Editing a helical minibinder for a Paenibacillus cyclic nucleotide-binding domain protein

The target is the cyclic nucleotide-binding domain-containing protein from Paenibacillus, shown here as a sequence that may be one domain of it.

Target sequence: MTHRWEAIFTKLQQISPIPEEEEQAFKRLVVYKSIAKNSHFIQEGEQADSIGICVSGLFRLYYTTPDGVEFNKSFCAKNDFIAAYSSLLENVPAYFSIQALMDSELMIIPFKDFQSLYDRHICWERLGRALIEQLYVKKRKVRARAAFSVR

Starting binder: NELLDAIMELMKLNMKLNALFQQLLLMAKKNGGKLSKDDIKRFKKVQDSAMERLVKAHEAVEKLEEEAEEEDQ

Structure prediction before any mutation:
Amino acid sequence: MTHRWEAIFTKLQQISPIPEEEEQAFKRLVVYKSIAKNSHFIQEGEQADSIGICVSGLFRLYYTTPDGVEFNKSFCAKNDFIAAYSSLLENVPAYFSIQALMDSELMIIPFKDFQSLYDRHICWERLGRALIEQLYVKKRKVRARAAFSVR
Amino acid sequence: NELLDAIMELMKLNMKLNALFQQLLLMAKKNGGKLSKDDIKRFKKVQDSAMERLVKAHEAVEKLEEEAEEEDQ
């Protein structure tokens, strides 16, 4: 929905001021996707390749022990970023699953397309840095820089 | 606002339940044991109930937001 773009983009603007030309570049890269209740954005063991933003609905992040016990790691709702960041940053299979708990809608951008924005304007590096700080992944600075920085 | 506050408290409850059970599992493993299949089933039942309450609250909010958007058109 076009009006939901404004709400999400306003949140991005609070993190990093984004010029109109960059807004349009980002808009051209995102894809909207509906995800049915109980379906997964990513399952444990899969290679992540995209970042999502929740437009509507509710997701859980969970992992499963060898004994089959599921542990909910966190929840994501409207306007939250949804990604298996360790998988994207370290190029390894995801450690946890991200599952829709109700019919949901996402804005999705391929990670490589998001990284390509870094060459356009510093606002994207600022946004990428803020996302890494949210991940609390300090000892992997080199890998995080490789994921969000131009090489 | 009252419904959004309830959603926040339900999220906190879900996270507290998971943390408690995770601690119990680690304690059981430290003592060379395992949680019983019955204990695991009980935890799953409580976890599912807490998640269902959270889902219902979110569905109610989204339905109200949809009705408000339709009235504005």
């Amino acid at each position: 929905m076009t009006h939901r773009w404004e709400a999400i983009f306003t949140k991005l603007q609070q993190i990093s001021p984004i010029p109109e030309e960059e807004e349009q570049a980002f808009k051209r890269l995102v894809v909207y996707k509906s995800i049915a209740k109980n379906s997964h954005f990513i399952q444990e063991g899969e290679q992540a390749d995209s970042i999502g933003i929740c437009v509507s609905g509710l997701f859980r992040l969970y992992y499963t022990t060898p004994d089959g016990v599921e542990f909910n790691k966190s929840f994501c709702a409207k306007n939250d970023f949804i990604a298996a960041y360790s998988s994207l940053l370290e190029n390894v299979p995801a450690y946890f699953s991200i599952q829709a708990l109700m019919d949901s809608e996402l804005m999705i951008i391929p990670f490589k397309d998001f990284q390509s924005l870094y060459d356009r304007h510093i606002c994207w590096e600022r946004l990428g840095r803020a996302l890494i700080e949210q991940l609390y992944v300090k000892k992997r600075k080199v890998r995080a820089r490789a994921a969000f920085s131009v090489r | 606002n009252e419904l959004l506050d309830a959603i926040m408290e339900l999220m906190k409850l879900n996270m507290k339940l998971n943390a408690l059970f995770q601690q119990l599992l680690l304690m059981a493993k430290k003592n060379g044991g395992k949680l019983s299949k019955d204990d695991i089933k009980r935890f799953k039942k409580v976890q599912d109930s807490a998640m269902e309450r959270l889902v219902k609250a979110h569905e109610a909010v989204e339905k109200l937001e949809e009705e408000a958007e339709e009235e504005d058109q």

Every structure and every binding outcome below was computed; none was measured in a laboratory.

The first mutant changes three binder residues: asparagine 14 to methionine, glutamine 47 to serine and serine 49 to alanine. In the parent, Asn14 on the first helix rests against target Phe75, and Gln47 on the second helix hydrogen-bonds to the backbone of target Glu70. Ser49 has no steady contact. With these substitutions introduced, the predicted affinity of the binder for the target falls sharply. The model no longer places the binder reliably, so new contacts can't be read. One plausible factor is that serine is too short to replace glutamine's reach to Glu70.

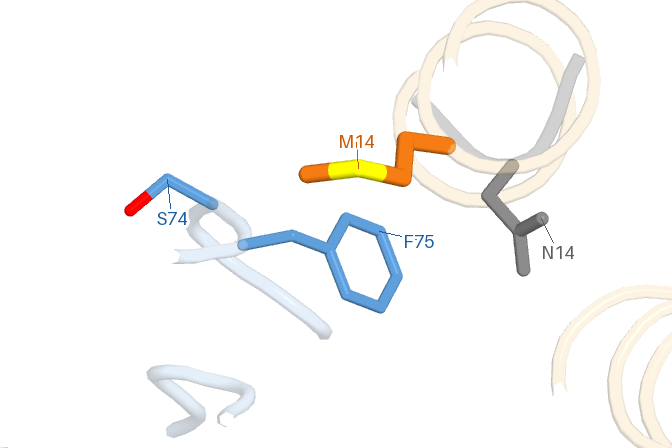
Close-up of asparagine 14 to methionine laid onto the parent's pose, with the old side chain gray, the new one orange and target residues Ser74 and Phe75 blue. Only one of the repeated predictions is pictured each time, with dashes for its possible hydrogen bonds; a bond that most other predictions lack is treated as absent in the text.

The next mutant, again built on the starting design, combines lysine 34 to glutamate, phenylalanine 43 to leucine and methionine 51 to phenylalanine. Lys34 sits in the loop without a steady contact. On the second helix, Phe43 packs against target Val69, and Met51 against target Arg60 and Phe75. This triple substitution, compared with the parent, is predicted to reduce affinity for the target by a wide margin. Again the modelled placement is unreliable. Rigid, bulky phenylalanine may fit poorly where flexible methionine sat, though the trial can't separate the three changes.

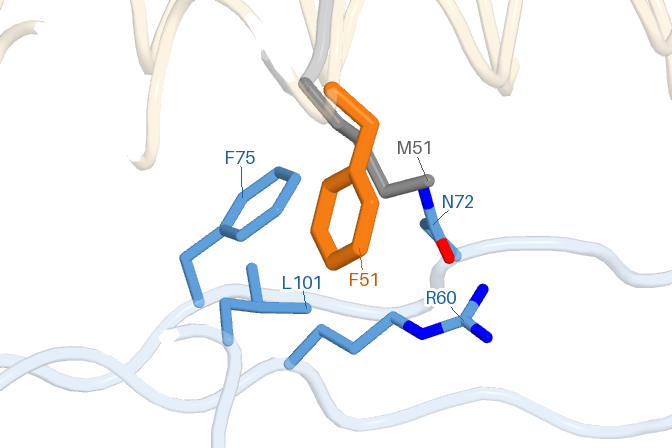
Close-up of methionine 51 to phenylalanine laid onto the parent's pose, with target residues Arg60, Asn72, Phe75 and Leu101.

Four substitutions come next: methionine 15 to lysine, phenylalanine 21 to tyrosine, glutamine 22 to alanine and glutamate 65 to aspartate. In the parent, Met15 lies against target Lys73, Ser74 and Phe75, and Phe21 against Val69 and Phe71. Gln22 hydrogen-bonds to target Tyr63 and packs on Phe71, while Glu65 forms a salt bridge with target Lys78. Model output for this mutant: impaired binding to the target. Tyr21 keeps Phe71 but loses Val69, and the other three new residues make no steady contact. Lys15 may be unwelcome because it brings positive charge close to target Lys73.

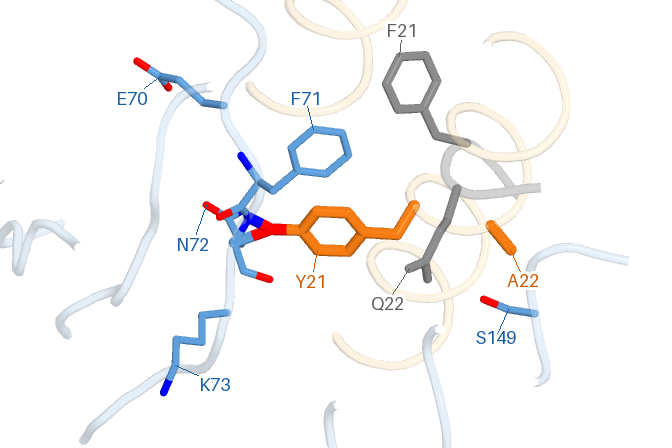
Close-up of phenylalanine 21 to tyrosine and glutamine 22 to alanine, with the old binder laid onto the new pose and target residues Glu70, Phe71, Asn72, Lys73 and Ser149.

Still from the starting design, the next mutant carries leucine 3 to glutamate, leucine 10 to arginine, asparagine 14 to methionine and phenylalanine 43 to tyrosine. Leu3 and Leu10, on the first helix, touch nothing steadily; Asn14 meets target Phe75 and Phe43 meets target Val69. On this prediction, the four substitutions together would make binding stronger, so this mutant becomes the parent. Met14 keeps Phe75, Arg10 grazes target Ala77, and Tyr43 holds Val69 while its side chain gains a hydrogen bond to the backbone of Glu70. Tyrosine plausibly helps by adding a hydroxyl without giving up the aromatic ring, but the shared credit can't be divided.

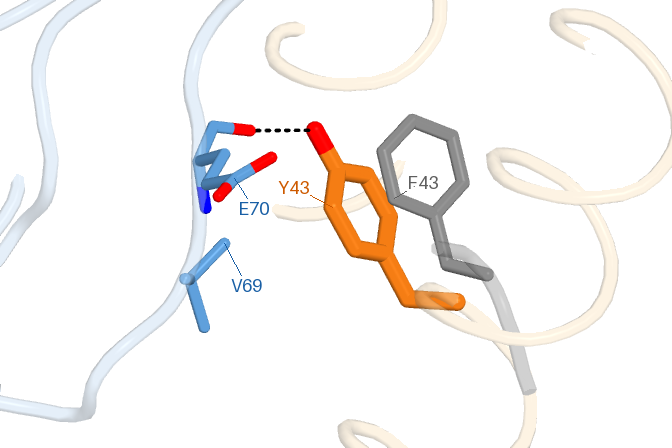
Close-up of phenylalanine 43 to tyrosine, with the old binder laid onto the new pose and target residues Val69 and Glu70.

On this new parent, leucine 35 becomes histidine, lysine 44 arginine and glutamine 47 asparagine. Leu35, in the loop, has no steady contact; Lys44 grazes target Gly68; Gln47 bonds to the backbone of Glu70. Following these substitutions, predicted binding to the target is reduced. Arg44 does gain a hydrogen bond to the backbone of Gly68, and His35 brushes target Asp67. Asn47, however, bonds to target Asn72 instead of Glu70, probably because its side chain is shorter.

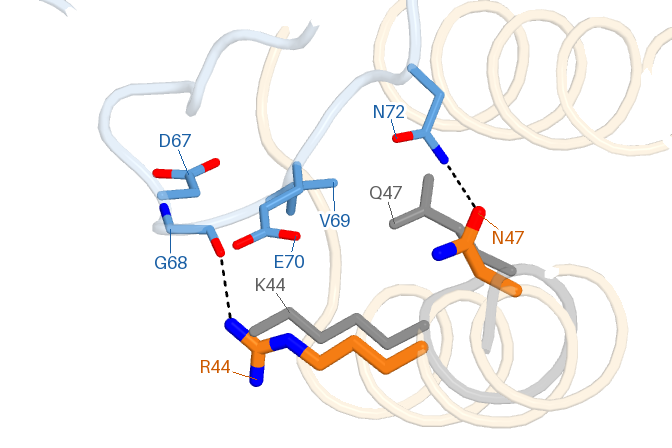
Close-up of glutamine 47 to asparagine and lysine 44 to arginine, with target residues Asp67, Gly68, Val69, Glu70 and Asn72.

Next come arginine 10 to leucine, phenylalanine 21 to isoleucine and lysine 44 to glutamine. Arg10 and Lys44 make only light contact, with target Ala77 and Gly68, whereas Phe21 packs on target Thr65, Val69 and Phe71. With this trio introduced, the predicted affinity of the binder for the target falls steeply. The model gives no dependable placement. Isoleucine is greasy but smaller than phenylalanine and not aromatic, so it may fill the space beside Phe71 less well.

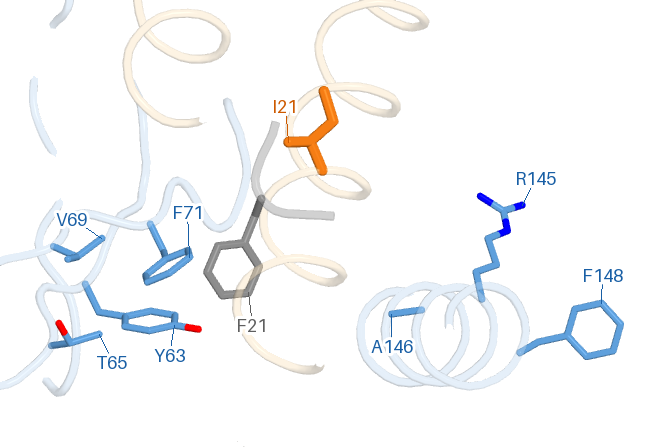
Close-up of phenylalanine 21 to isoleucine, with target residues Tyr63, Thr65, Val69, Phe71, Arg145, Ala146 and Phe148.

Phe21 changes again in the following mutant, this time to lysine, alongside valine 46 to threonine, glutamine 47 to methionine and valine 61 to alanine. The two valines have no steady target contact; Phe21 and Gln47 keep the roles just described. The combination, compared with the parent, is predicted to reduce affinity for the target greatly. Lys21 retains only Phe71, and Met47 merely grazes Glu70 and Asn72. Methionine can't replace glutamine's side-chain hydrogen bond, which may be part of the cost.

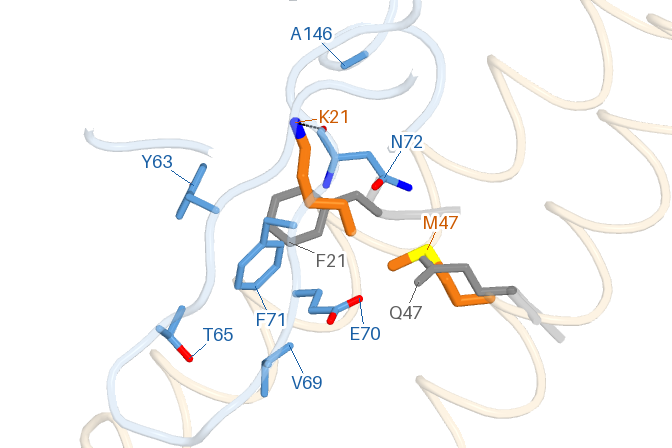
Close-up of phenylalanine 21 to lysine and glutamine 47 to methionine, with target residues Tyr63, Thr65, Val69, Glu70, Phe71, Asn72 and Ala146.

Another mutant pairs leucine 17 to alanine, phenylalanine 21 to valine and leucine 24 to alanine, all on the first helix, with leucine 35 to phenylalanine in the loop. Leu17 packs on target Phe75 and Leu24 on target Val69. Model output for these four substitutions: severely impaired binding to the target. Phe35 gains contact with Asp67 and Val69, plus a hydrogen bond from its own backbone to Asp67. Yet Ala24 loses Val69 and Val21 only skims Phe71 and Asn72, so the likely problem is lost hydrophobic bulk along the first helix.

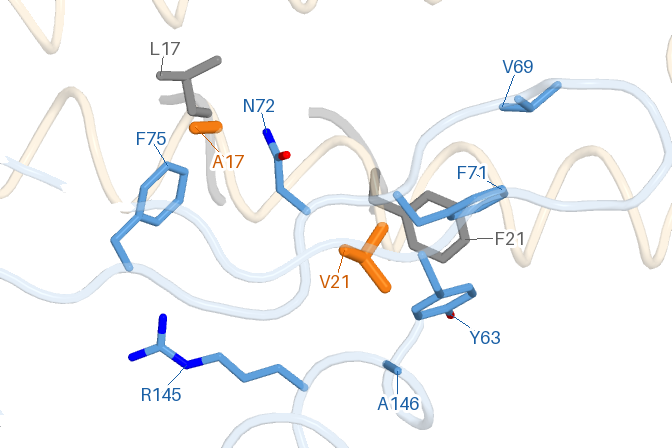
Close-up of phenylalanine 21 to valine and leucine 17 to alanine, with target residues Tyr63, Val69, Phe71, Asn72, Phe75, Arg145 and Ala146.

Glycine 33 to serine, valine 55 to alanine and glutamate 59 to serine make up the next mutant. Gly33 is a loop residue with no steady contact; on the second helix, Val55 lightly meets target Leu101 and Glu59 packs on target Met102. On this prediction, the three substitutions would make binding much weaker. Oddly, Ala55 still packs on Leu101 and Ser59 on Met102, while Ser33 brushes Asp67. The binder shifts and loses contacts elsewhere, but the local contacts don't explain the drop.

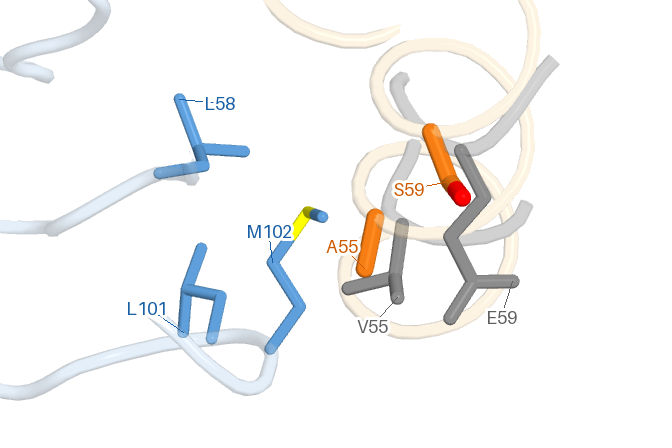
Close-up of valine 55 to alanine and glutamate 59 to serine, with target residues Leu58, Leu101 and Met102.

The next set is methionine 14 to arginine, leucine 25 to alanine and glutamate 59 to tyrosine. In the parent, Met14 packs on target Phe75, Leu25 on target Phe148 and Glu59 on target Met102. Following these substitutions, predicted binding to the target is strongly reduced. Arg14 gains a salt bridge with target Asp80 and a hydrogen bond to the backbone of Phe75. Ala25, however, touches nothing steadily, Tyr59 only grazes Met102, and Tyr43 loses Val69. The new charge pairing apparently doesn't make up for the lost packing.

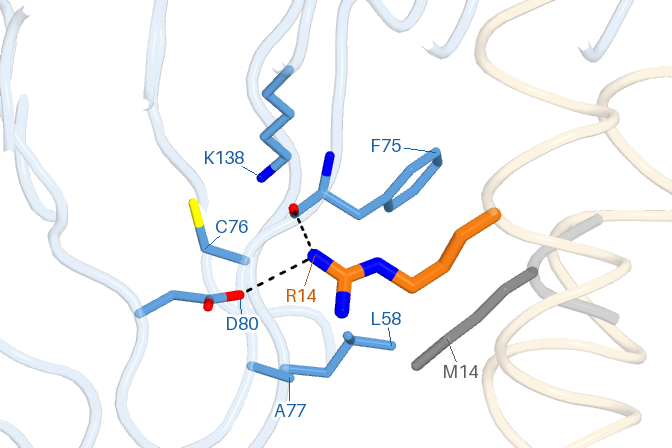
Close-up of methionine 14 to arginine, with target residues Leu58, Phe75, Cys76, Ala77, Asp80 and Lys138.

Now leucine 25 turns to methionine, glutamine 47 to histidine and methionine 51 to histidine. Leu25 packs on target Phe148, Gln47 bonds to the backbone of Glu70, and Met51 packs on target Phe75 and Leu101. With the three substitutions introduced, the predicted affinity of the binder for the target falls heavily. No trustworthy placement emerges. A polar histidine at 51 is probably a poor match for greasy Phe75 and Leu101.

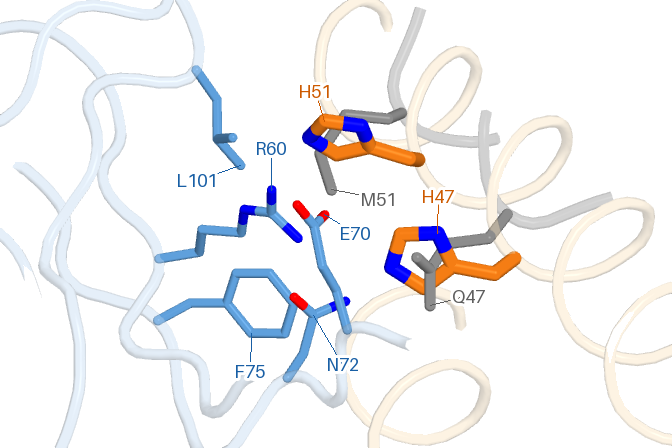
Close-up of methionine 51 to histidine and glutamine 47 to histidine, with target residues Arg60, Glu70, Asn72, Phe75 and Leu101.

In the next mutant, arginine 10 becomes glutamate, leucine 24 serine and leucine 25 tryptophan. Arg10 grazes target Ala77, Leu24 packs on Val69 and Leu25 on Phe148. This mutant, compared with the parent, is predicted to have far lower affinity for the target. Trp25 does find target Thr65 and Phe71, but Ser24 and Glu10 have no steady contact, and the whole binder shifts. Serine, small and polar, likely can't stand in for leucine against Val69.

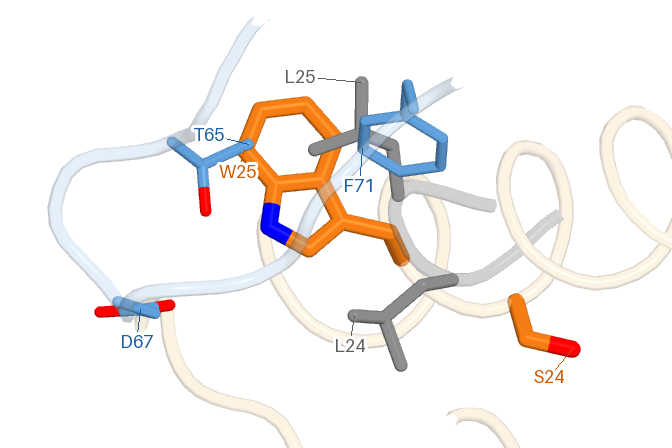
Close-up of leucine 25 to tryptophan and leucine 24 to serine, with the old binder laid onto the new pose and target residues Thr65, Asp67 and Phe71.

Isoleucine 7 to lysine, leucine 20 to alanine and methionine 51 to leucine follow. Ile7 and Leu20, on the first helix, have no steady target contact; Met51 packs on Phe75 and Leu101. Model output for this mutant: improved binding to the target. It becomes the new parent, keeping the four earlier substitutions. Leu51 holds Phe75 but not Leu101, Leu35 now packs on Asp67, and Gln47 hydrogen-bonds to Glu70 and Asn72. Asn18 and Leu25 lose contacts, so the contacts don't clearly explain the gain or say which substitution drives it.

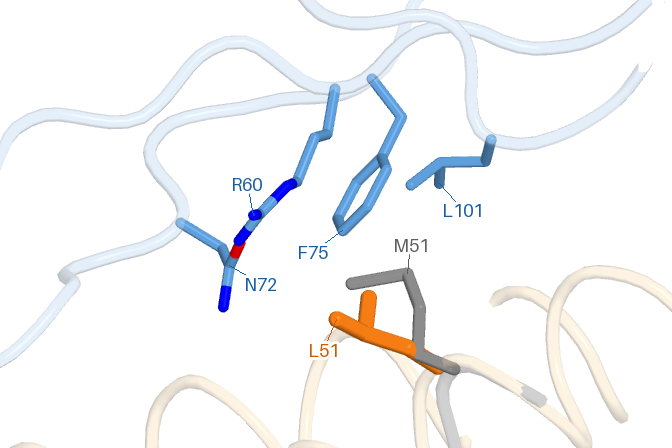
Close-up of methionine 51 to leucine, with target residues Arg60, Asn72, Phe75 and Leu101.

From this parent, leucine 17 changes to threonine, phenylalanine 21 to valine, leucine 35 to glutamine and leucine 54 to glutamate. Leu17 packs on Phe75, Phe21 on Val69 and Phe71, Leu35 on Asp67, and Leu54, on the second helix, on target Leu58 and Phe75. On this prediction, the four substitutions would make binding far weaker. The model can't place the binder dependably. Putting a charged glutamate against Leu58 and Phe75 is a likely contributor.

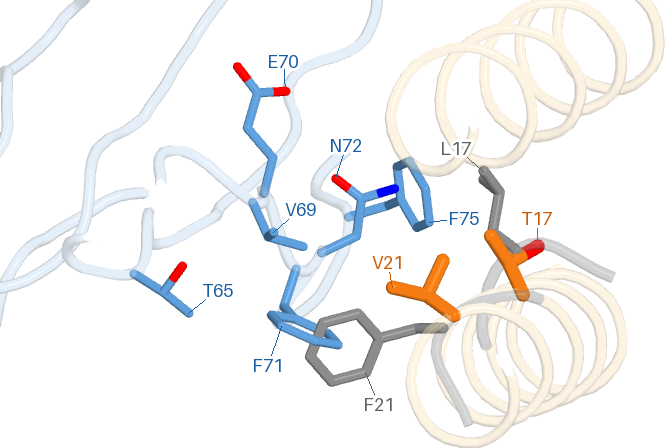
Close-up of phenylalanine 21 to valine and leucine 17 to threonine, with target residues Thr65, Val69, Glu70, Phe71, Asn72 and Phe75.

The following mutant has methionine 14 to glutamate, phenylalanine 21 to tryptophan and leucine 35 to tyrosine. The parent's residues there pack on Phe75, on Val69 and Phe71, and on Asp67, respectively. Following these substitutions, predicted binding to the target is essentially unaltered, and the parent stays. Glu14 still packs on Phe75, Trp21 keeps both its partners, and Tyr35 adds target Val150 to Asp67. Tryptophan's large aromatic side chain probably serves much as phenylalanine's does.

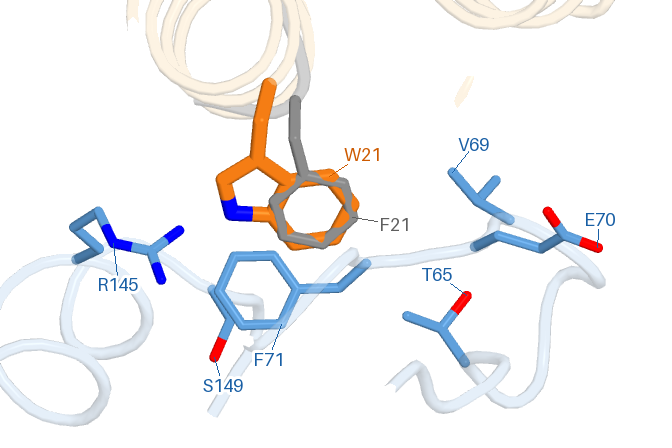
Close-up of phenylalanine 21 to tryptophan, with target residues Thr65, Val69, Glu70, Phe71, Arg145 and Ser149.

Next, leucine 17 is replaced by phenylalanine, tyrosine 43 by isoleucine and lysine 44 by isoleucine. Leu17 packs on Phe75, Tyr43 packs on Val69 and bonds to the backbone of Glu70, and Lys44 grazes Gly68. With the trio introduced, the predicted affinity of the binder for the target drops markedly. Phe17 reaches Asn72 as well as Phe75, and Ile44 packs on Val69, but Ile43 loses both of tyrosine's contacts. Isoleucine has neither the ring nor the hydroxyl, a probable part of the penalty.

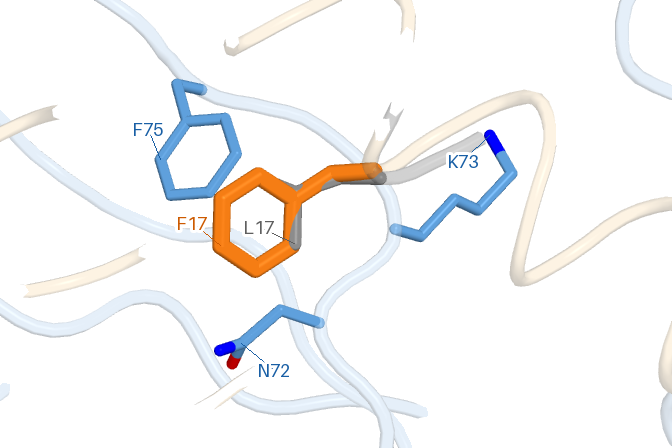
Close-up of leucine 17 to phenylalanine, with the old binder laid onto the new pose and target residues Asn72, Lys73 and Phe75.

One more mutant combines methionine 14 to alanine, phenylalanine 21 to threonine and leucine 35 to tyrosine, at positions whose parent contacts are unchanged from before. The set, compared with the parent, is predicted to reduce affinity for the target. Ala14 packs on Phe75 and Phe148, and Tyr35 stays on Asp67, but Thr21 keeps Phe71 and loses Val69. Threonine is probably too small and polar to do phenylalanine's job.

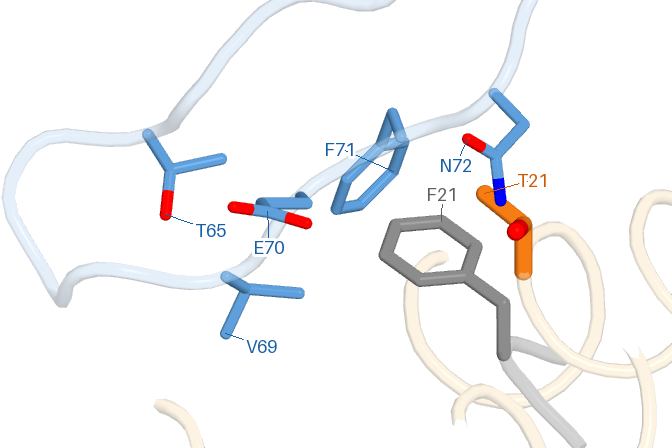
Close-up of phenylalanine 21 to threonine, with target residues Thr65, Val69, Glu70, Phe71 and Asn72.

The best design overall is therefore the mutant that brought in Lys7, Ala20 and Leu51 on top of Glu3, Arg10, Met14 and Tyr43. Its binding is predicted to be far stronger than the starting design's.

Final binder: NEELDAKMERMKLMMKLNAAFQQLLLMAKKNGGKLSKDDIKRYKKVQDSALERLVKAHEAVEKLEEEAEEEDQ

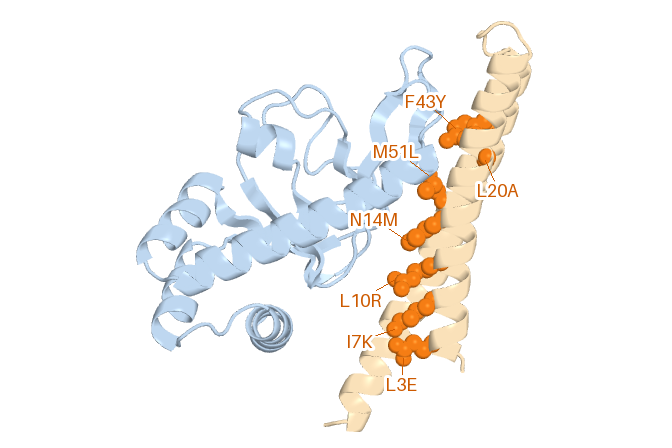
The whole final complex, with the target pale blue, the binder pale orange and the side chains that differ from the start shown as orange spheres.

What does this target want from a binder? The predictions favor a greasy first helix, with Leu17 on Phe75, Leu24 on Val69 and a large aromatic residue at 21 against Val69 and Phe71. Tryptophan is tolerated at 21, while every mutant with tyrosine, isoleucine, valine, threonine or lysine there scores lower. Position 14 looks more forgiving, since even glutamate comes through in one combination.

On the second helix, they favor tyrosine at 43, glutamine at 47 for its hydrogen bonds around Glu70 and Asn72, and leucine at 51 and 54 against Phe75. Val55 and Glu59, beside Leu101 and Met102, are best left alone, though the reason is unclear. In the loop, leucine at 35 is a sound choice and tyrosine may be acceptable.

The things to avoid are small or polar replacements in the greasy patch, a shortened or non-bonding side chain at 47, and trading packing for a new salt bridge. Because substitutions always came in groups, these are leanings, not isolated effects.